# Antibody mutations against a DUF6922 domain-containing protein

Target, a DUF6922 domain-containing protein from Eubacteriales: MDGRYKIPVWLYSLFWDVNPREVDLSRNSTLVIERVLNEGDQKALKWLFRTYTEDEIRQAVLHSRSLSLKTARCWQNYFNLKEEAMRCFGMYSTGPATSYSPEL

Starting antibody Fv, with heavy (HC) and light (LC) chains each numbered sequentially: VH: EVQLVQSGAEVKKPGASVKVSCKASGYNFIYNPVHWVRQAPGQGLEWIGGIVPYTDSPVYRRKFQGRVTMTADTSTSTVYMELSSLRSEDTAVYYCARRLYPIGFDVWGQGTLVTVSS VL: DVQVTQSPSSLSASVGDRVTITCRSSQSPPNRFSKYMYSWYLHKPGKAPQLLIYEVSIRASGVPDRFSGSGSGTDFTLTISSLQPEDFATYYCMQRVDKTATFGQGTKVEIK

The two are predicted to dock like this:
């Protein structure tokens, strides 16, 4: 029961910058999804898709700033997405974006 | 042109297994799930399950859990559905279909008749 | 499991008639991102099913504009504004919940 909302121990190495025992699968879903999409192996990806809905994963794909280009292209194809809909593609093409972008 | 081409009709005895193939062409096979739907005589469409080739991750309708296995062969762009412990009520036309997110089942195979008889 | 019920089970109609088929799901979409996972399919004997409508109301490529979909919550409707000879078929609604799918039992549209 308690393990349902926790990261499996075999995934802890993906969460080197936080205490993985304190990561909640619901409250920290964006962190979990981004990290597994970006750095997880096939076993981690199978777990991710069993744990979250496709719609939840899609939202992380759309709004992430940190997907690698290879990862972004893979999930762009999976979700049939336009580049302009994905935040991470803006990060690749904008150069010193914070200097020039009137970010709100 | 996106196409799904299925293997030919099968006649099986009760208790046997059947394995139906679905070969995809005209699109990037690994990114789109392939699902299986059947129609028994006089009945409606019934979803069986699907598989995502990229993750090699199947999902099955609960009714078929334990009797169905779906696999994907990325080298031949082919999905397989195997149904075991066949009964007469498994007699149906079996269709494969590509799921395109978020649209749904946009391309279908031609169907495979599986007949289970003594 | 989600249950999806269509009404009516069958109907008789003439060419030119307006036809309405309704579909009710036993389960609301699990979150706001999945609320548009309803679709309609046409099926004729000896042929593969054909997608007509997805995301409640969007026509698939090549589908004539006499077909329209609508609905909200758990209740969804397919309308054929002026029935044509090629429209005599069985129609299925389908709800997708994440990675699973559930078809309604079908509505057979027959010539009167």
């Amino acid at each position: 029961m308690d393990g349902r909302y926790k990261i499996p121990v075999w995934l802890y190495s993906l969460f080197w910058d936080v205490n993985p025992r304190e990561v909640d699968l619901s409250r920290n879903s964006t962190l979990v999804i981004e990290r597994v999409l970006n750095e997880g192996d096939q076993k981690a990806l199978k777990w991710l898709f069993r744990t979250y809905t496709e719609d939840e994963i899609r939202q992380a794909v759309l709004h992430s700033r940190s997907l690698s280009l290879k990862t972004a292209r893979c999930w762009q194809n999976y979700f049939n997405l336009k580049e302009e809909a994905m935040r991470c593609f803006g990060m690749y093409s904008t150069g010193p974006a914070t200097s020039y972008s009137p970010e709100l | 042109e996106v196409q799904l081409v299925q293997s030919g009709a099968e006649v099986k005895k009760p208790g046997a297994s059947v394995k139906v193939s679905c070969k995809a062409s005209g699109y990037n096979f690994i990114y789109n799930p392939v699902h299986w739907v059947r129609q028994a005589p006089g009945q409606g469409l019934e979803w069986i399950g699907g598989i995502v080739p990229y993750t090699d991750s199947p999902v099955y309708r609960r009714k078929f859990q334990g009797r169905v296995t779906m696999t994907a062969d990325t080298s031949t762009s082919t999905v397989y559905m195997e149904l075991s412990s066949l009964r007469s009520e498994d007699t149906a036309v079996y269709y494969c279909a590509r799921r395109l997110y978020p649209i749904g089942f946009d391309v279908w195979g031609q169907g495979t008749l599986v007949t289970v008889s003594s | 499991d989600v249950q999806v019920t269509q009404s009516p089970s069958s109907l008789s109609a003439s060419v030119g008639d307006r036809v309405t088929i309704t579909c009710r799901s036993s389960q609301s979409p699990p979150n706001r991102f999945s609320k548009y996972m309803y679709s309609w399919y046409l099926h004729k004997p000896g042929k593969a099913p054909q997608l007509l409508i997805y995301e409640v109301s969007i026509r698939a490529s090549g589908v004539p504009d006499r077909f329209s979909g609508s609905g909200s919550g758990t209740d969804f409707t397919l309308t054929i504004s002026s029935l044509q000879p090629e429209d005599f078929a069985t129609y299925y609604c389908m709800q997708r919940v994440d990675k699973t799918a559930t078809f309604g039992q079908g509505t057979k549209v027959e010539i009167k």

All structures and effects here come from comparing computed predictions, not from measurements.

## Mutant 1

HC P33 grazes target Y78, and LC S34 makes a backbone hydrogen bond to target D55. What do HC P33I and LC S34T do together?

Result: The predicted effect is neutral, so the start remains the parent sequence. HC I33 brushes target E54 and Y78, while LC T34 loses the hydrogen bond, which appears dispensable.

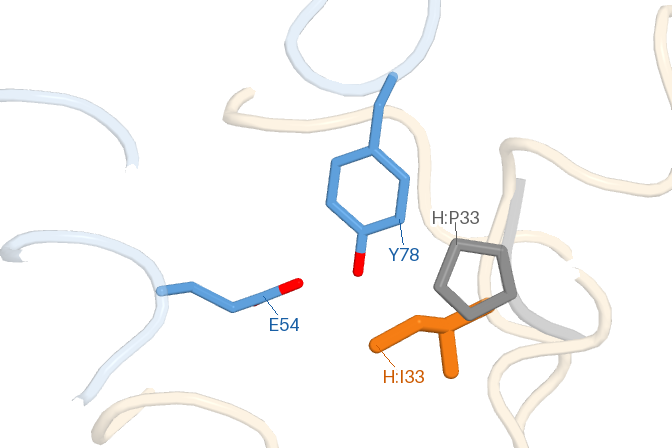
HC P33I near target E54 and Y78, with the old side chain gray, the new orange and target residues blue. Here and below, any dashes link polar atoms that lie close in one sampled model; some don't hold up in repeat predictions, and the text doesn't count them.

## Mutant 2

HC Y31, in CDR-H1, rests against target C74 and N77. How does HC Y31E fare?

Result: The predicted effect is strongly negative. No reliable binding pose emerges, but a charged carboxylate probably cannot replace the ring's broad packing surface.

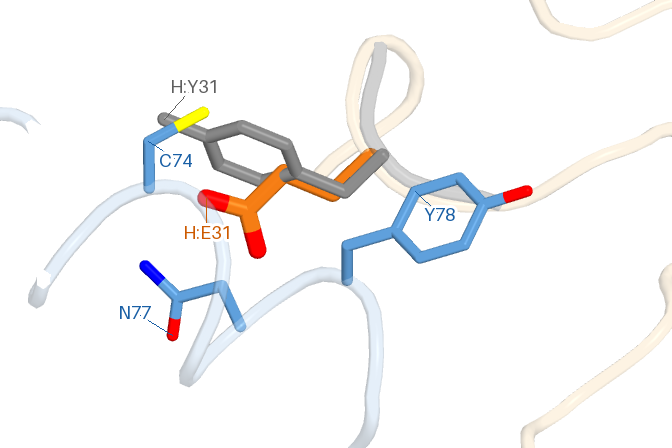
HC Y31E overlaid on the parent pose, near target C74, N77 and Y78.

## Mutant 3

HC Y101, in CDR-H3, hydrogen-bonds to target D55 and packs against R58 and F79. What follows from HC Y101L?

Result: Here too the predicted effect is strongly negative, and the antibody's placement is uncertain. This parent may depend on tyrosine's ring or hydroxyl, both absent from leucine.

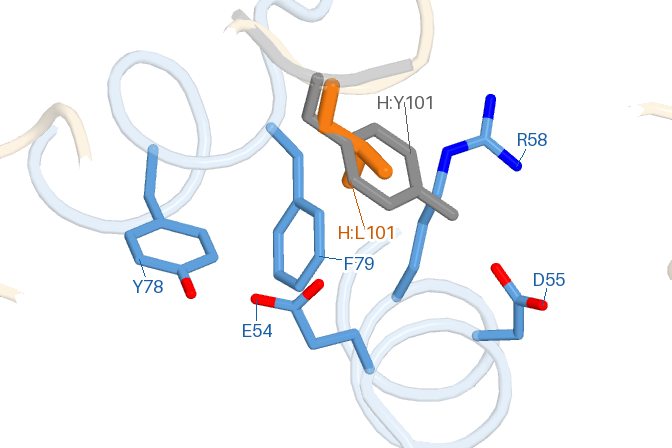
HC Y101L overlaid on the parent pose, near target D55, R58 and F79.

## Mutant 4

HC Y54, in CDR-H2, lies against target L45, C74 and W75. What does HC Y54L do?

Result: A strongly positive predicted effect makes this the parent sequence. Leucine keeps the target C74 and W75 contacts, and HC Y101 gains a backbone hydrogen bond to target N80. The smaller nonpolar side chain may settle better against this helical surface.

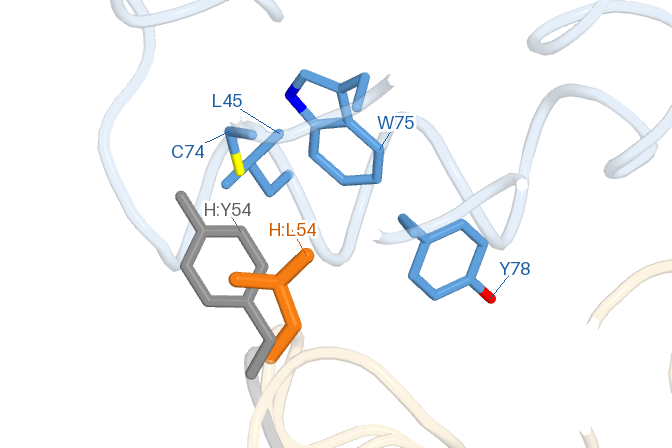
HC Y54L beside target L45, C74, W75 and Y78.

## Mutant 5

HC T55 contacts target F49, while LC K99 hydrogen-bonds to that residue's backbone and packs against target F49 and E54. How do HC T55Y and LC K99W fare together?

Result: Their predicted effect is strongly negative. The tyrosine spans target Q42, L45, K46 and F49, but the tryptophan retains only E54, and HC V52 and HC R99 lose contacts with target Y78. Either bulky replacement could be disturbing the fit.

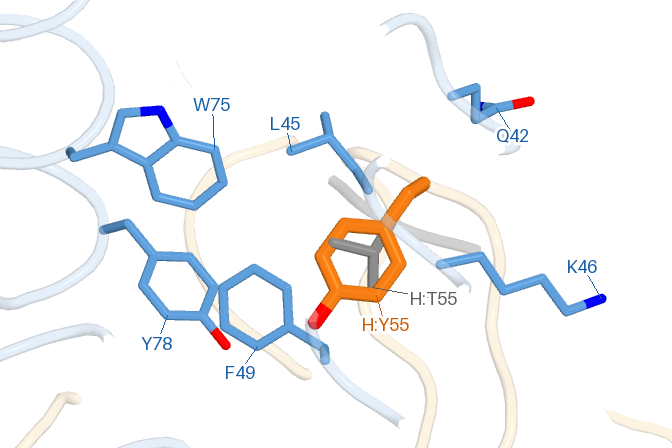
HC T55Y among target Q42, L45, K46 and F49.

## Mutant 6

HC P33 now packs against target Y78. What does HC P33I do alone?

Result: The predicted effect is neutral. Isoleucine only skims target E54 and Y78, but HC Y31 picks up packing against the latter, perhaps compensating.

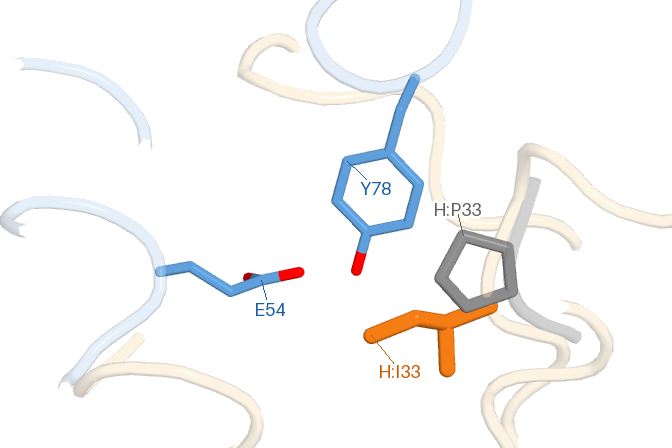
HC P33I beside target E54 and Y78.

## Mutant 7

HC T55, in CDR-H2, sits against target F49. What happens with HC T55I?

Result: The predicted effect is positive, and the mutation joins the parent sequence. Isoleucine reaches target L45 as well as F49, and LC R96 gains a salt bridge to target D55. Trading a hydroxyl for hydrocarbon likely suits this greasy patch.

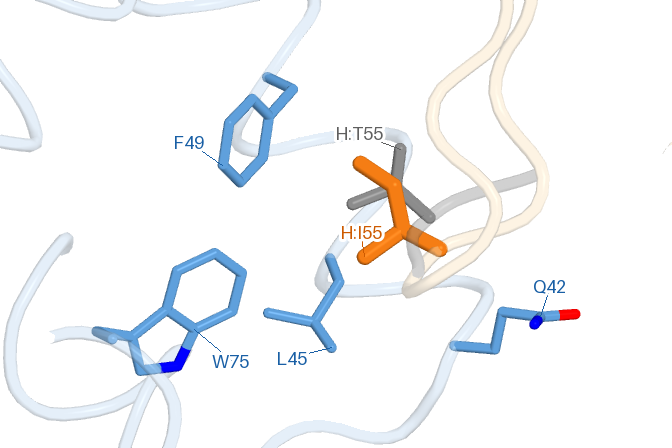
HC T55I near target L45 and F49.

## Mutant 8

LC R96, in CDR-L3, forms salt bridges with target E54 and D55. How does LC R96L compare?

Result: Its predicted effect is negative. Leucine finds no lasting target contact, and removing a positive charge beside this acidic pair is the likely cost.

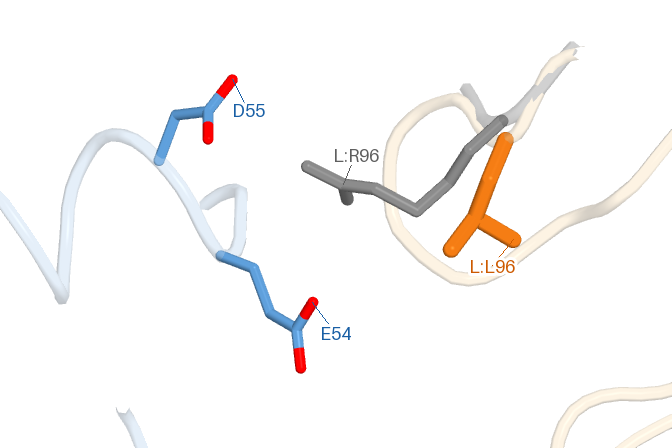
LC R96L with target E54 and D55.

## Mutant 9

HC Y101 engages target D55, R58, F79 and N80, while LC S34 now only grazes target D55. What do HC Y101G and LC S34R do together?

Result: The pair has a strongly negative predicted effect. Both new residues make only glancing contact, and LC R96 loses its salt bridges. Glycine may loosen CDR-H3, though neither mutation can be singled out.

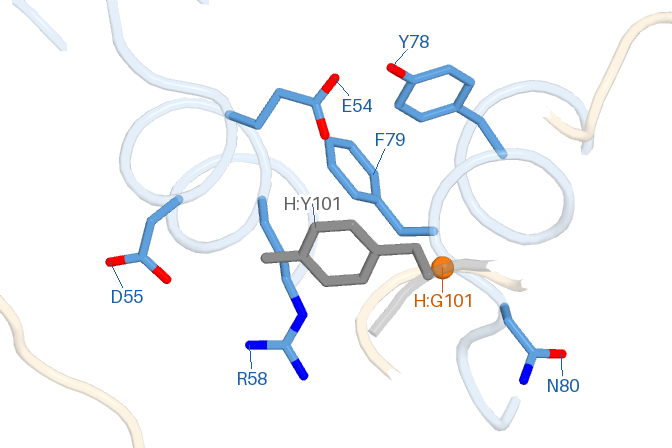
HC Y101G near target D55, R58, F79 and N80.

## Mutant 10

HC V52, in CDR-H2, packs against target Y78, and LC M37, in CDR-L1, brushes target D55. What comes of HC V52I with LC M37R?

Result: The predicted effect is positive, so both enter the parent sequence. Isoleucine spans target F49 and Y78, and LC R37 forms a salt bridge with target D55 while LC R96 loses both of its own. Fuller packing or the new charge pairing could be responsible.

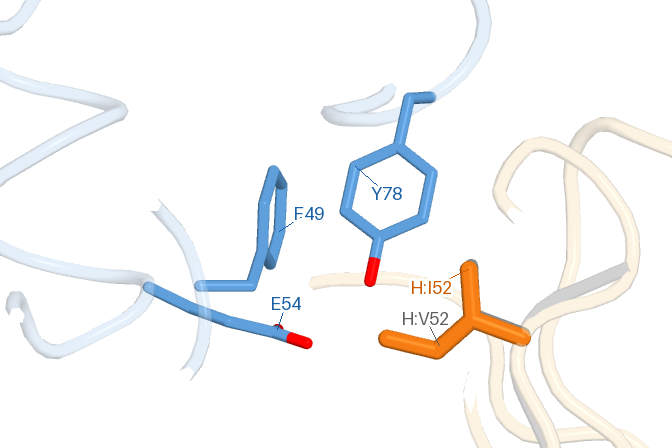
HC V52I beside target F49, E54 and Y78.

## Mutant 11

HC Y101 still contacts target D55, R58, F79 and N80. How does HC Y101R fare?

Result: The predicted effect is negative. Arginine engages target Y78, F79 and N80 but gives up D55 and R58. Its positive charge may be unwelcome near target R58.

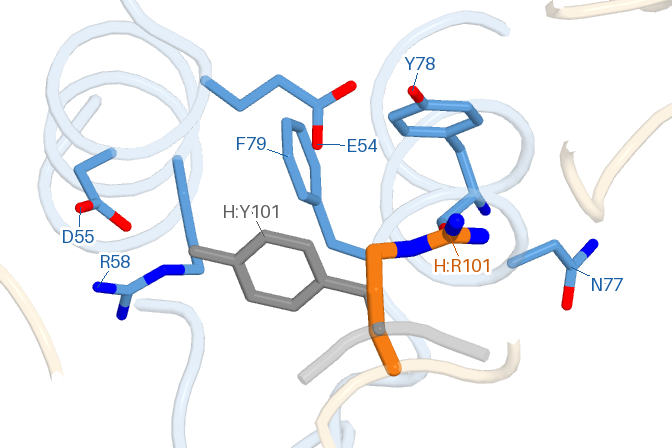
HC Y101R among target D55, R58, Y78 and F79.

## Mutant 12

LC R37 forms a salt bridge with target D55. What does LC R37K do?

Result: The swap has a neutral predicted effect. Lysine, also positively charged, preserves the bridge.

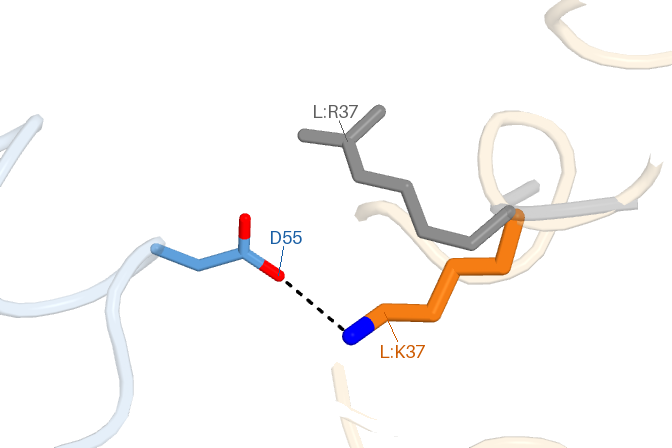
LC R37K beside target D55.

## Mutant 13

What if that same partner of target D55 becomes serine, through LC R37S?

Result: Again the predicted effect is neutral. Serine has no persistent target contact, so the bridge seems optional, though HC R99 regains a hydrogen bond to target Y78. This points to HC V52I as the source of mutant 10's gain, without proving it.

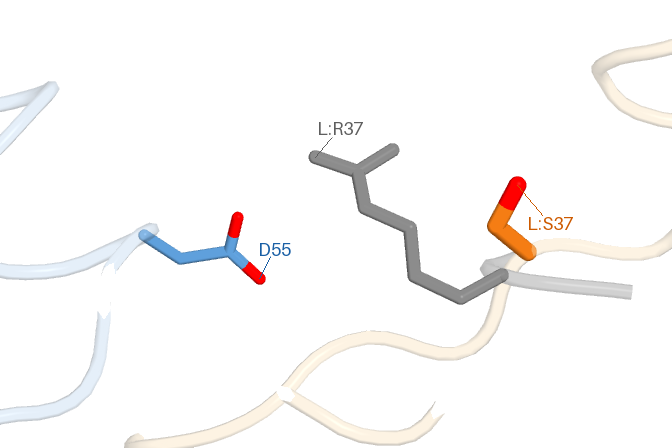
LC R37S with target D55.

## Mutant 14

LC S34, in CDR-L1, now hydrogen-bonds to target D55. What happens with LC S34I?

Result: The predicted effect is neutral. Isoleucine drops the bond and merely brushes target T53. A new salt bridge between HC D56 and target K46 may offset the loss.

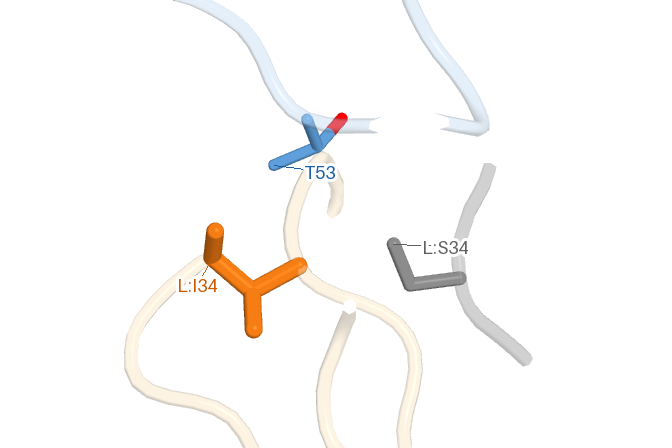
LC S34I near target T53, with the parent overlaid on the mutant's pose.

## Mutant 15

HC Y101 reaches target D55, R58, F79 and N80. How does the smaller side chain of HC Y101S compare?

Result: Its predicted effect is neutral. Serine keeps the target F79 packing and the backbone hydrogen bond to target N80, and adds a bond to F79's backbone. These contacts apparently suffice here.

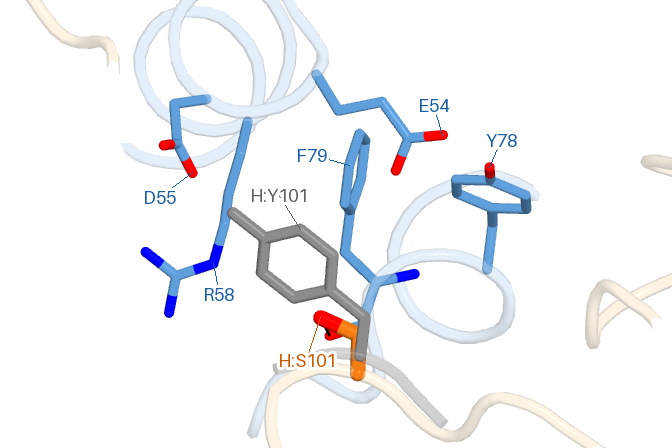
HC Y101S near target D55, R58 and F79.

## Mutant 16

HC I55 lies against target L45 and F49. What does HC I55P do?

Result: The predicted effect is strongly negative. Proline contacts target L45, K46 and F49, but HC D56 loses its backbone hydrogen bond to target K46, and HC P33 and HC L54 stop packing against target Y78. Proline's constrained backbone probably distorts CDR-H2.

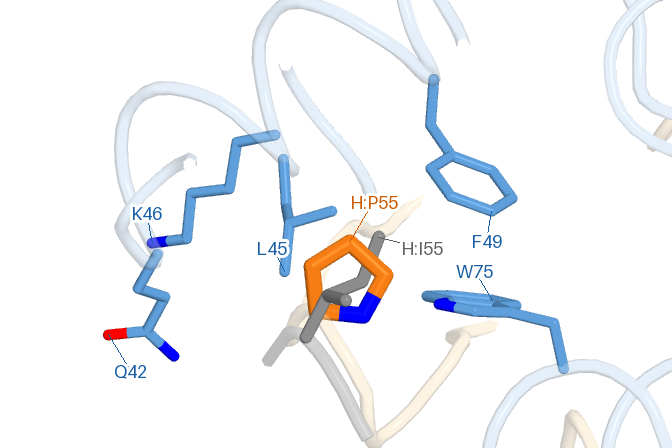
HC I55P beside target L45, K46 and F49.

## Mutant 17

HC I52 contacts target F49 and Y78, and HC I55 contacts target L45 and F49. What follows from HC I52N with HC I55N?

Result: Together they have a strongly negative predicted effect, leaving no trustworthy pose. Polar amides likely suit this hydrophobic patch poorly, although their separate contributions are unknown.

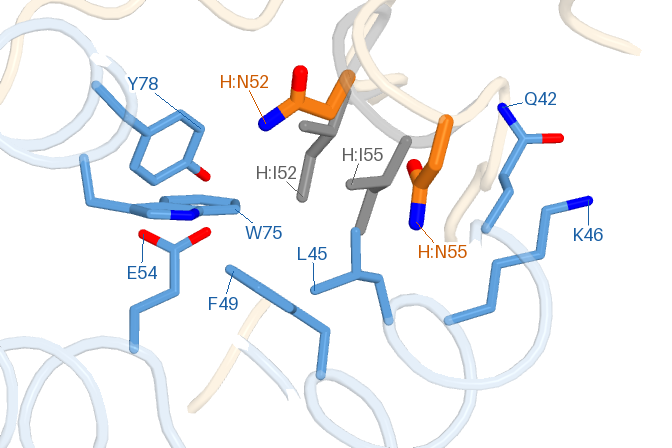
HC I52N and HC I55N overlaid on the parent pose, near target L45, F49 and Y78.

## Mutant 18

With HC Y101 contacting target D55, R58, F79 and N80, how does HC Y101L fare in the current parent sequence?

Result: The predicted effect is neutral, unlike in mutant 3. Leucine retains the target F79 packing and the backbone hydrogen bond to N80. The intervening mutations may anchor the antibody well enough to make tyrosine optional.

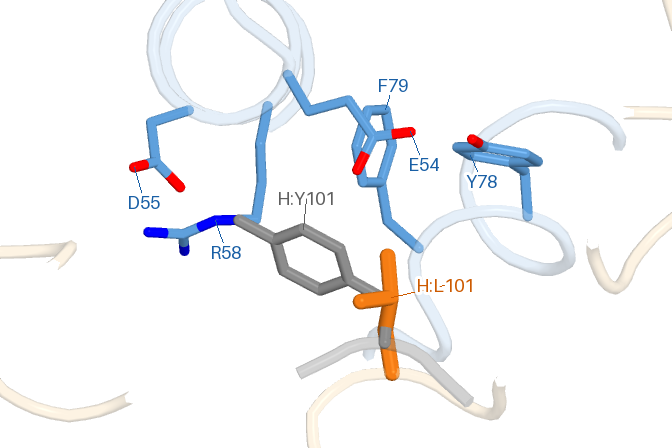
HC Y101L near target D55, R58 and F79.

## What the predictions favor

The best design is mutant 10, carrying HC V52I, HC Y54L, HC T55I and LC M37R. Relative to the start, the predicted effect is strongly positive, and the interface is modelled with confidence.

Its sequence: VH: EVQLVQSGAEVKKPGASVKVSCKASGYNFIYNPVHWVRQAPGQGLEWIGGIIPLIDSPVYRRKFQGRVTMTADTSTSTVYMELSSLRSEDTAVYYCARRLYPIGFDVWGQGTLVTVSS VL: DVQVTQSPSSLSASVGDRVTITCRSSQSPPNRFSKYRYSWYLHKPGKAPQLLIYEVSIRASGVPDRFSGSGSGTDFTLTISSLQPEDFATYYCMQRVDKTATFGQGTKVEIK

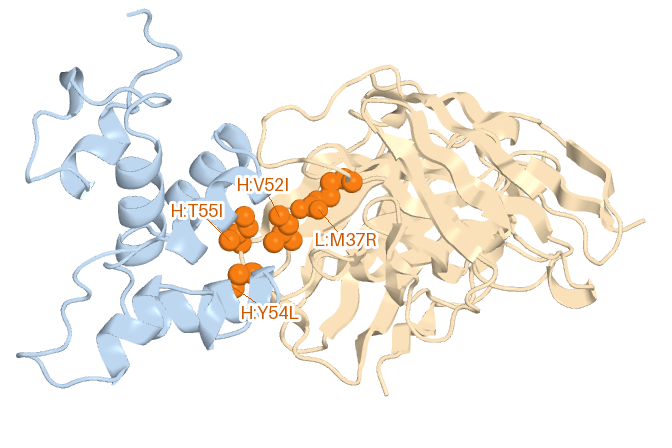
The final complex, with the target pale blue, the antibody pale orange and side chains differing from the start as orange spheres.

The predictions chiefly favor medium-sized, branched hydrophobic side chains in CDR-H2: HC I52, HC L54 and HC I55 cover target L45, F49, C74, W75 and Y78. Nearby, HC Y31's ring is preferred to an acid against target C74 and N77.

They also favor positive charge near target E54 and D55. HC R99 and LC R37 supply the final salt bridges, though the latter is replaceable, and LC R96 outperforms leucine in an earlier parent. At HC 101, tyrosine is the safest choice, while leucine and serine, which keep the target F79 and N80 contacts, are tolerated in the final background.

The predictions disfavor tyrosine at HC 54, proline at HC 55 and arginine at HC 101. Combinations to avoid are asparagines at HC 52 and 55, large aromatics at HC 55 and LC 99, and glycine at HC 101 with arginine at LC 34.